# Redesigning a minibinder for an Antrihabitans primase/polymerase protein

The target was the DNA primase/polymerase bifunctional N-terminal domain-containing protein from Antrihabitans.

Target sequence: MGTVTHLPNVGAILAQEYASRGWTVESTAIGLELVASATVCGVELPAGTASRIQQFLRVHMLAGPVLEVPGTGRHVFLASTAKSGSNAVVALRSLGAIVHTAGARIPLPPTYLLTGPVRWAPGSVATHLPPLVAVSAALRTHTPVRRPLVAAS

Starting minibinder: MLEEFERLLAYFEREGLPRPARPLRFLISALREELEASDEEEQEEEYRYFRRYLRRWLRRYFRRYQ

The predicted pose of the binder on its target:
Amino acid sequence: MGTVTHLPNVGAILAQEYASRGWTVESTAIGLELVASATVCGVELPAGTASRIQQFLRVHMLAGPVLEVPGTGRHVFLASTAKSGSNAVVALRSLGAIVHTAGARIPLPPTYLLTGPVRWAPGSVATHLPPLVAVSAALRTHTPVRRPLVAAS
Amino acid sequence: MLEEFERLLAYFEREGLPRPARPLRFLISALREELEASDEEEQEEEYRYFRRYLRRWLRRYFRRYQ
């Protein structure tokens, strides 16, 4: 039985949109979550660093979805990869990123946390995921990494 | 293995098309770094993935600027 008639809601509309992008999405009591997979992952960075990387990717026509997670001061880039064991994951982690890989859960709009709503960052491109290697290379460009000095003897 | 992409980049640079050239140059550099850290089987898998991404990216670019 259980025939339910109700107005379309933002959660159902967004869940369908995310699914149409090939994302694995699950409902929660407070919204929606992306379930990271072998080919879709998240890169979590402090907001200041994230803003610079987002702009860098935009200038290179590689901008993709970026989540703002309220109360944490951190943003999550969604990215794609050929496989779950990409060397870019290791590189990103070595540069201080939190990398959400297969099985990890990433809150999506319209999730409302105790600290506020999860939102897509301004300028976020919602439909195309950049390659994880592009995010990794962008972070490397924007993180001072001390290079071995060849002549430092 | 990256010769196809490098030829495309050379074409964009020769024709004075910096908008597709700049991101292509960035992507080639990033992919080369990933490939150098990968074994031969992984390299082929990454190349196919990257080629597919680049083709979709080019279609979006040219559709937007028709």

Every structure here, and every gain, loss or lack of change, is a computed estimate rather than a measurement.

## The tyrosines of binder helix 3

The first round made the swap Y53F in helix 3, where the binder's tyrosine lay against target L62, P130 and P131. After the swap, predicted affinity was about the same. F53 kept L62 and P131 but lost P130, suggesting that the ring mattered more than its hydroxyl. The starting design remained the parent sequence, the best so far and the basis for the next swap.

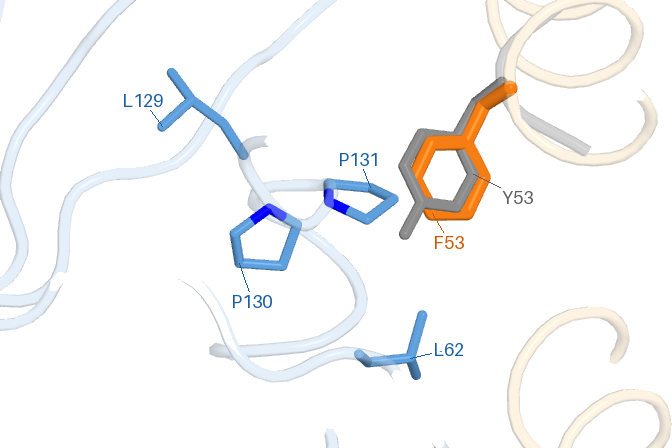
Y53F beside target L62, P130 and P131, with the old side chain gray, the new one orange and target residues blue. In every panel, a dashed line is a polar contact in that particular model; the text goes by what most predictions agree on, which may be fewer bonds.

Round 2 tried Y49F, one turn away. Y49 hydrogen-bonded to target S80, including its backbone, and packed against S80, T81, A82 and P131. The variant's affinity was estimated to be close to the parent's. F49 gave up the hydrogen bonds and P131, so these apparently added little. The swap was not kept.

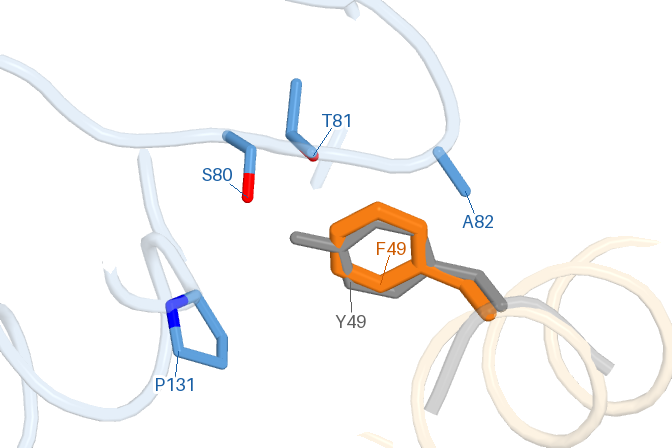
Y49F beside target S80, T81, A82 and P131.

## Helix 2 and the neighboring face of helix 3

Round 3 introduced P23S early in binder helix 2, where proline rested on target H60. The modeled complex suggested that this greatly tightened binding. S23 still touched H60 and now hydrogen-bonded to its backbone, while binder F50 gained contact with target P131 and V133. The new bond probably helped, as may removing a proline, which cannot donate a backbone hydrogen bond within a helix. The variant became the parent sequence.

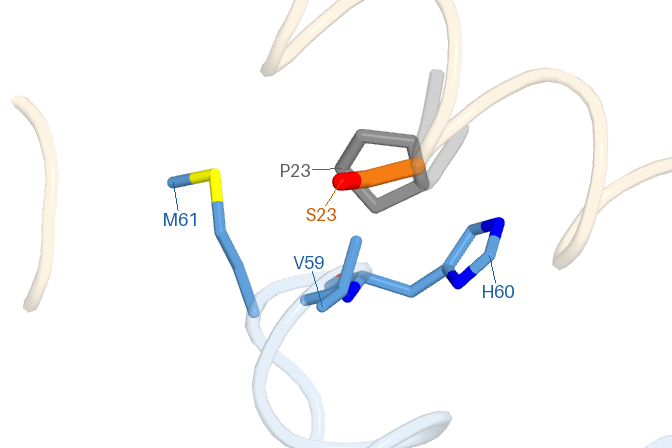
P23S beside target V59, H60 and M61.

Round 4 repeated Y49F on this new parent, whose tyrosine had the same hydrogen bonds to target S80 and packing on S80 through A82 and P131. After the swap, computed affinity was essentially unchanged. F49 retained all the packing without the hydrogen bonds. Elsewhere, binder R19 bonded to the backbone of target V59, and binder R56 reached target H128. The hydroxyl again seemed dispensable, and the parent stood.

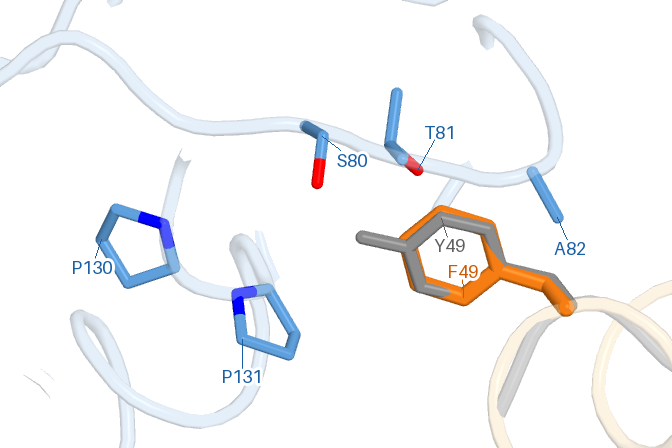
Y49F with target S80, T81, A82, P130 and P131.

Round 5 tested F26R in helix 2. The binder's phenylalanine sat among target F56, H60, L62, A134, A137 and A138. The variant's affinity was estimated to be far lower than the parent's. No reliable bound arrangement emerged, so its contacts could not be read. Placing a charge in such a largely nonpolar pocket was probably too costly, and F26 stayed.

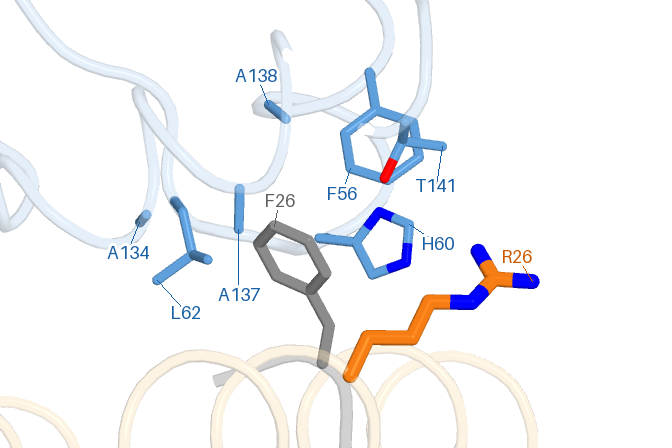
F26R laid onto the parent's pose, among target F56, H60, L62, A134, A137 and A138.

Round 6 enlarged a helix 3 ring with Y49W, replacing the tyrosine that bonded to target S80 and covered T81, A82 and P131. The model suggested little change in binding. W49 preserved the packing but not the hydrogen bonds. Binder E46 gained a salt bridge to target K83, while binder F50 lost target V133. The site seemed to accept a larger ring without rewarding it, and the swap was set aside.

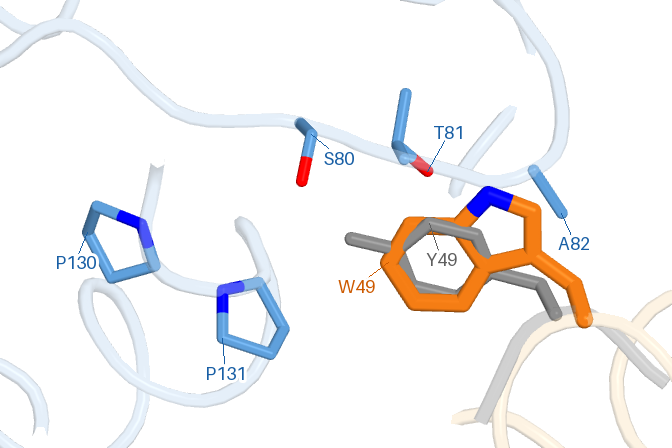
Y49W beside target S80, T81, A82 and P131.

Round 7 made L27I in helix 2, where the parent's leucine only grazed target P131. After the swap, predicted affinity was lower. I27 packed against target L62, but binder F26 lost target H60, and binder S23 exchanged its bond to the H60 backbone for one to the side chain. New contacts from binder W57 and R64 did not compensate. Isoleucine branches close to the backbone and may have shifted how the helix sat. L27 was retained.

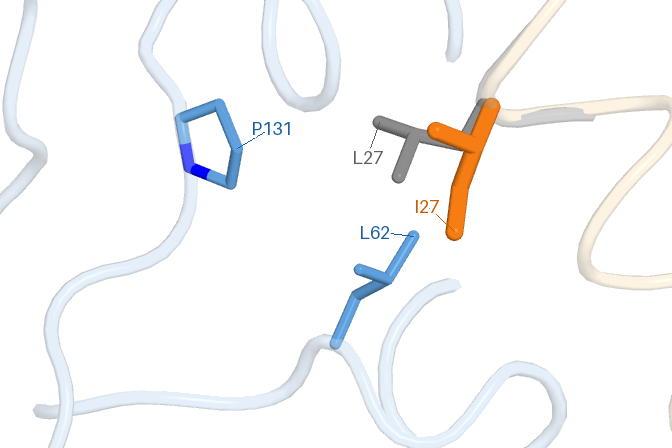
L27I beside target L62 and P131.

Round 8 tried Y49T, exchanging the ring that spanned target S80 through A82 and P131 for a short side chain. The variant's affinity was estimated to be below the parent's. T49 merely brushed A82. Since phenylalanine and tryptophan had both been tolerated, the likely requirement was a ring broad enough to cover this patch. The parent was unchanged.

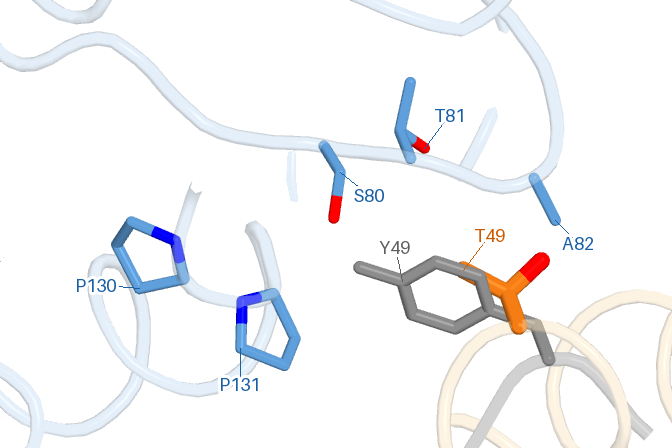
Y49T beside target S80, T81, A82 and P131.

Round 9 introduced A30M in helix 2, where alanine touched target V133. The modeled complex suggested that the swap loosened binding. M30 reached target V133, A134 and A137, but binder F26 lost A134 and A138. Binder S23 also moved its bond from the backbone of target H60 to the side chain, while binder W57 bonded to that backbone. Methionine probably crowded F26, so extra contact at one position came at a neighbor's expense. A30 stayed.

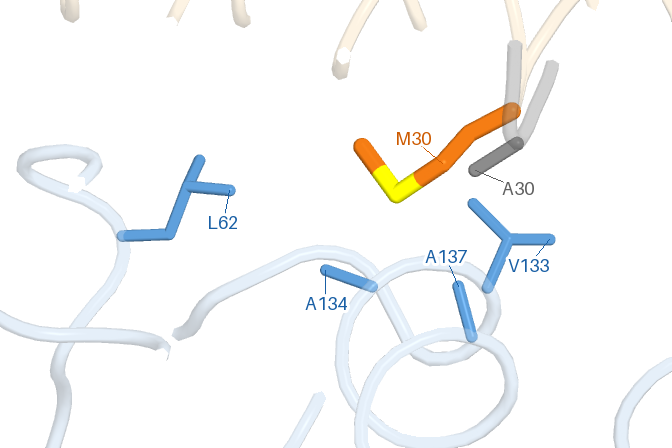
A30M among target L62, V133, A134 and A137.

## Along helix 3

Round 10 tested R60Q, at a binder arginine that leaned on target H128. After the swap, predicted affinity was about level with the parent's. Q60 made only glancing contact with target M61 and H128. Binder S23 switched to the side chain of target H60 and binder F26 lost H60, while binder E34 and E46 gained packing on target S86 and K83, respectively. These shifts may have offset each other, and the arginine seemed inessential. The swap was not adopted.

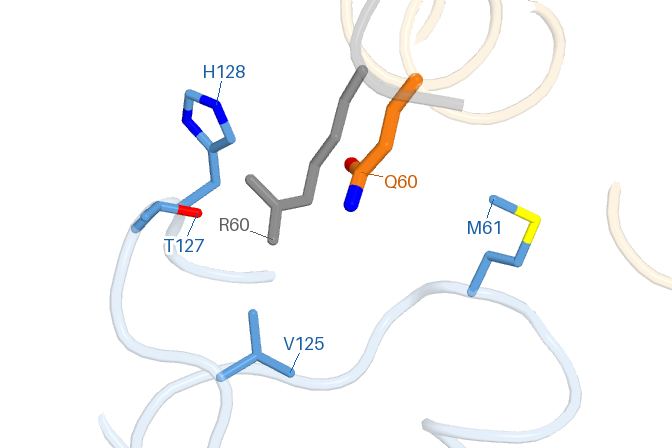
R60Q near target M61, V125, T127 and H128.

Round 11 revisited Y53F, now with S23 in place and the tyrosine touching target L62 and P131. The variant's affinity was estimated to be higher than the parent's. F53 touched the same residues, so the contacts did not explain the gain. Shedding a hydroxyl may have suited this nonpolar patch once P23S had adjusted the fit, which could be why the swap was neutral earlier. The parent sequence now carried P23S and Y53F.

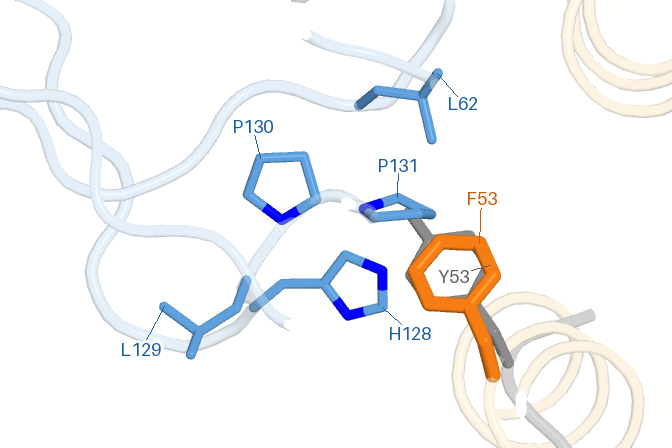
Y53F with target L62, H128, L129, P130 and P131.

Round 12 reversed a charge with E45R, where the binder's glutamate lightly touched target A82 and K83. The model suggested weaker binding. R45 held no lasting contact with the target. Despite some new contacts elsewhere, binder S23 lost its bond to the backbone of target H60, and binder A37 its bond to target N87. Repulsion between the arginine and the positively charged K83 was a plausible cause. E45 was kept.

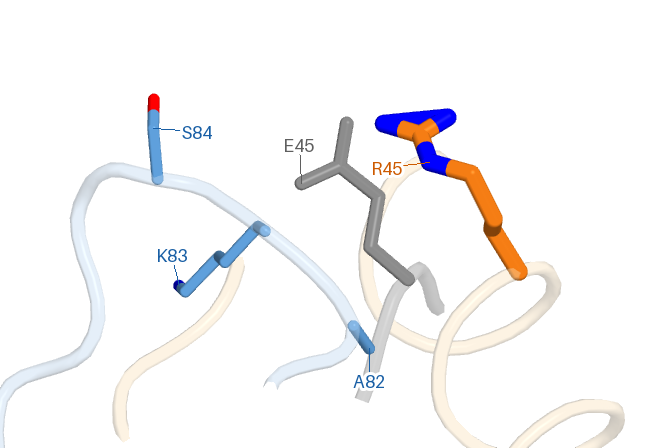
E45R near target A82, K83 and S84.

## Around target H60, M61, L62 and S80

Round 13 made S23D, replacing the binder serine that touched target H60 and bonded to its backbone. After the swap, computed affinity was lower. D23 still packed against H60 but made no hydrogen bond, and binder A37 and S38 lost their bonds to target N87. Charged aspartate cannot donate a side-chain hydrogen bond as serine can, which may explain the decline. The parent stood.

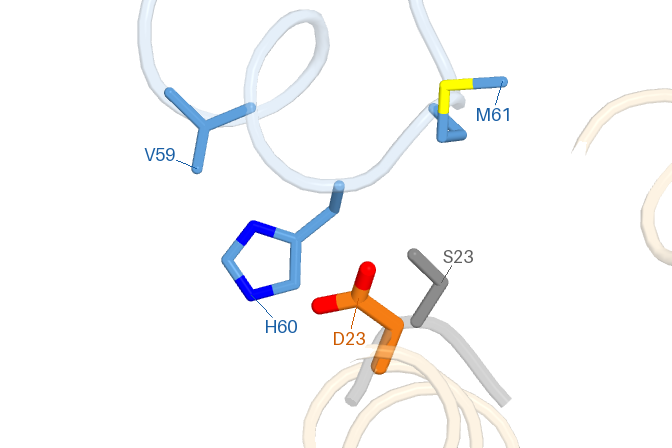
S23D beside target V59, H60 and M61.

Round 14 tried Y49F alongside F53, with the parent's Y49 still bonded to target S80 and packed on S80 through A82 and P131. The variant's affinity was estimated to be similar to the parent's. F49 lost the hydrogen bonds and P131, and binder F50 lost target V133. Across three backgrounds, the hydroxyl had thus appeared optional, but removing it had brought no benefit. Y49 remained.

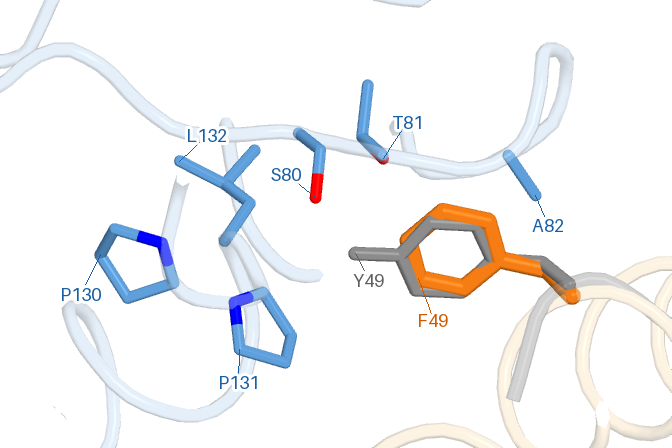
Y49F with target S80, T81, A82, P131 and L132.

Round 15 tested S23N, again at the serine bonded to the backbone of target H60. The modeled complex suggested that binding loosened sharply. N23 touched H60 without bonding to it, and binder R19 lost target M61. Asparagine can donate hydrogen bonds, so serine's small size and geometry probably mattered too. The contacts did not show why asparagine fell so much further than aspartate. S23 stayed.

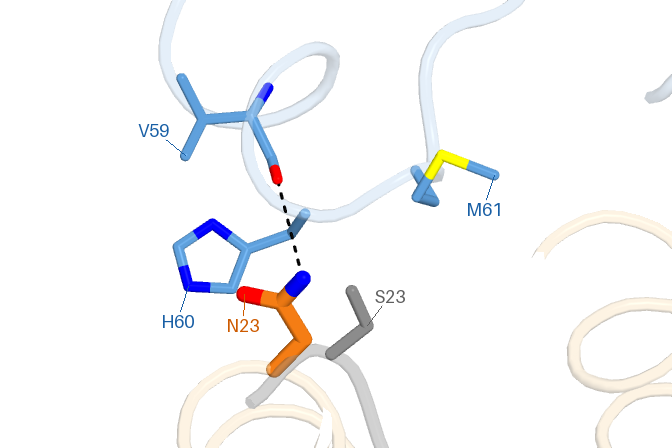
S23N beside target V59, H60 and M61.

Round 16 introduced L27R, where the current parent's leucine packed against target L62. After the swap, predicted affinity was much lower. The complex could not be modeled with confidence, leaving no trustworthy contacts. Arginine probably brought a charge into a nonpolar spot that, judging from isoleucine, was also sensitive to shape. The swap was discarded.

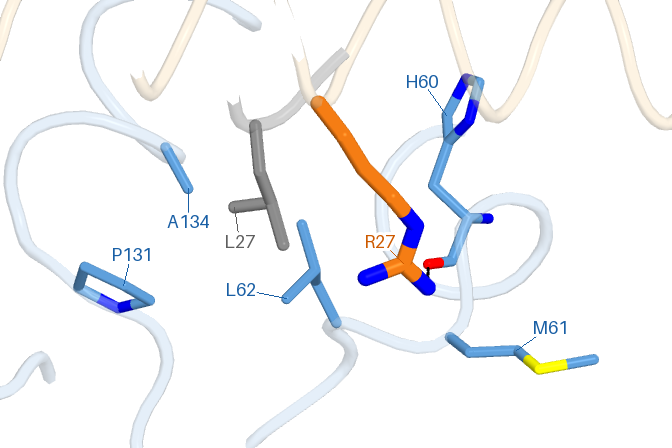
L27R near target H60, M61, L62, P131 and A134.

Round 17 made P20L near the start of helix 2, where the binder's proline touched target M61. The variant's affinity was estimated to be higher than the parent's. L20 also packed against M61, so no new partner accounted for the gain. A longer, more flexible nonpolar side chain may have fitted the methionine better. The swap was kept.

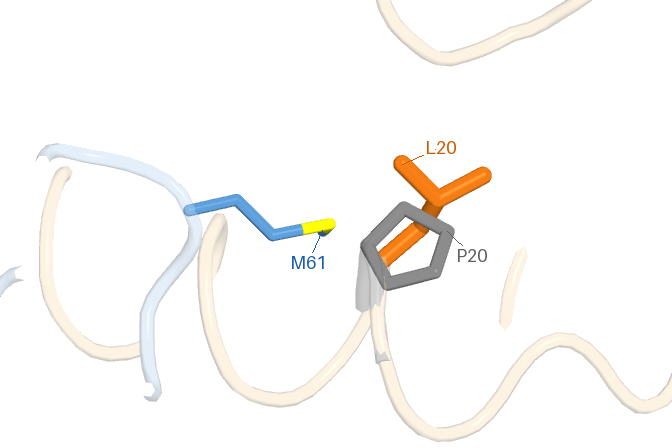
P20L beside target M61.

## The whole interface

The best design combined P20L, P23S and Y53F, and was predicted to bind far better than the starting design, with a confidently modeled interface.

Final minibinder: MLEEFERLLAYFEREGLPRLARSLRFLISALREELEASDEEEQEEEYRYFRRFLRRWLRRYFRRYQ

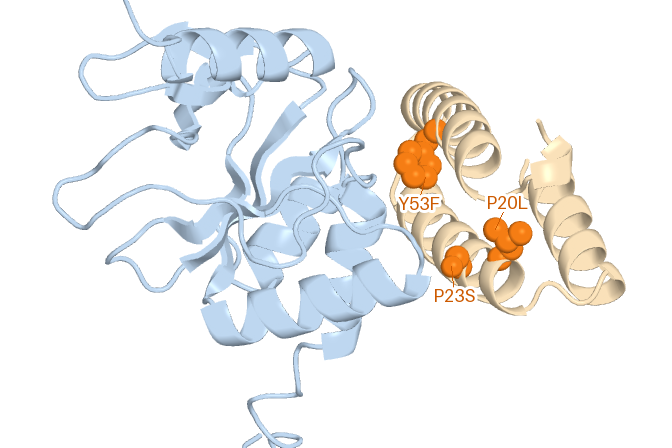
The final complex, with the target pale blue, the binder pale orange and the changed side chains as orange spheres.

The predictions favored a nonpolar center on binder helix 2: F26 in the pocket lined by target F56, H60, L62, A134, A137 and A138, L27 against L62, and a small A30 against V133. Nearby, they favored serine at position 23, bonded to the backbone of target H60, and leucine at position 20 against target M61.

On helix 3, they favored phenylalanine at position 53 over target L62 and P131, at least with S23 present. Position 49 called for an aromatic ring, with or without a hydroxyl. Glutamate at position 45 suited target K83, while position 60 tolerated glutamine. Binder E33's salt bridge to target R140, E34's bonds to target S86 through A88, and W57's contact with target M61 also featured in the final model but were never tested by a swap.

The predictions argued against arginine at binder positions 26, 27 or 45, isoleucine at 27, added bulk at 30, a short side chain at 49, and proline, aspartate or asparagine at 23.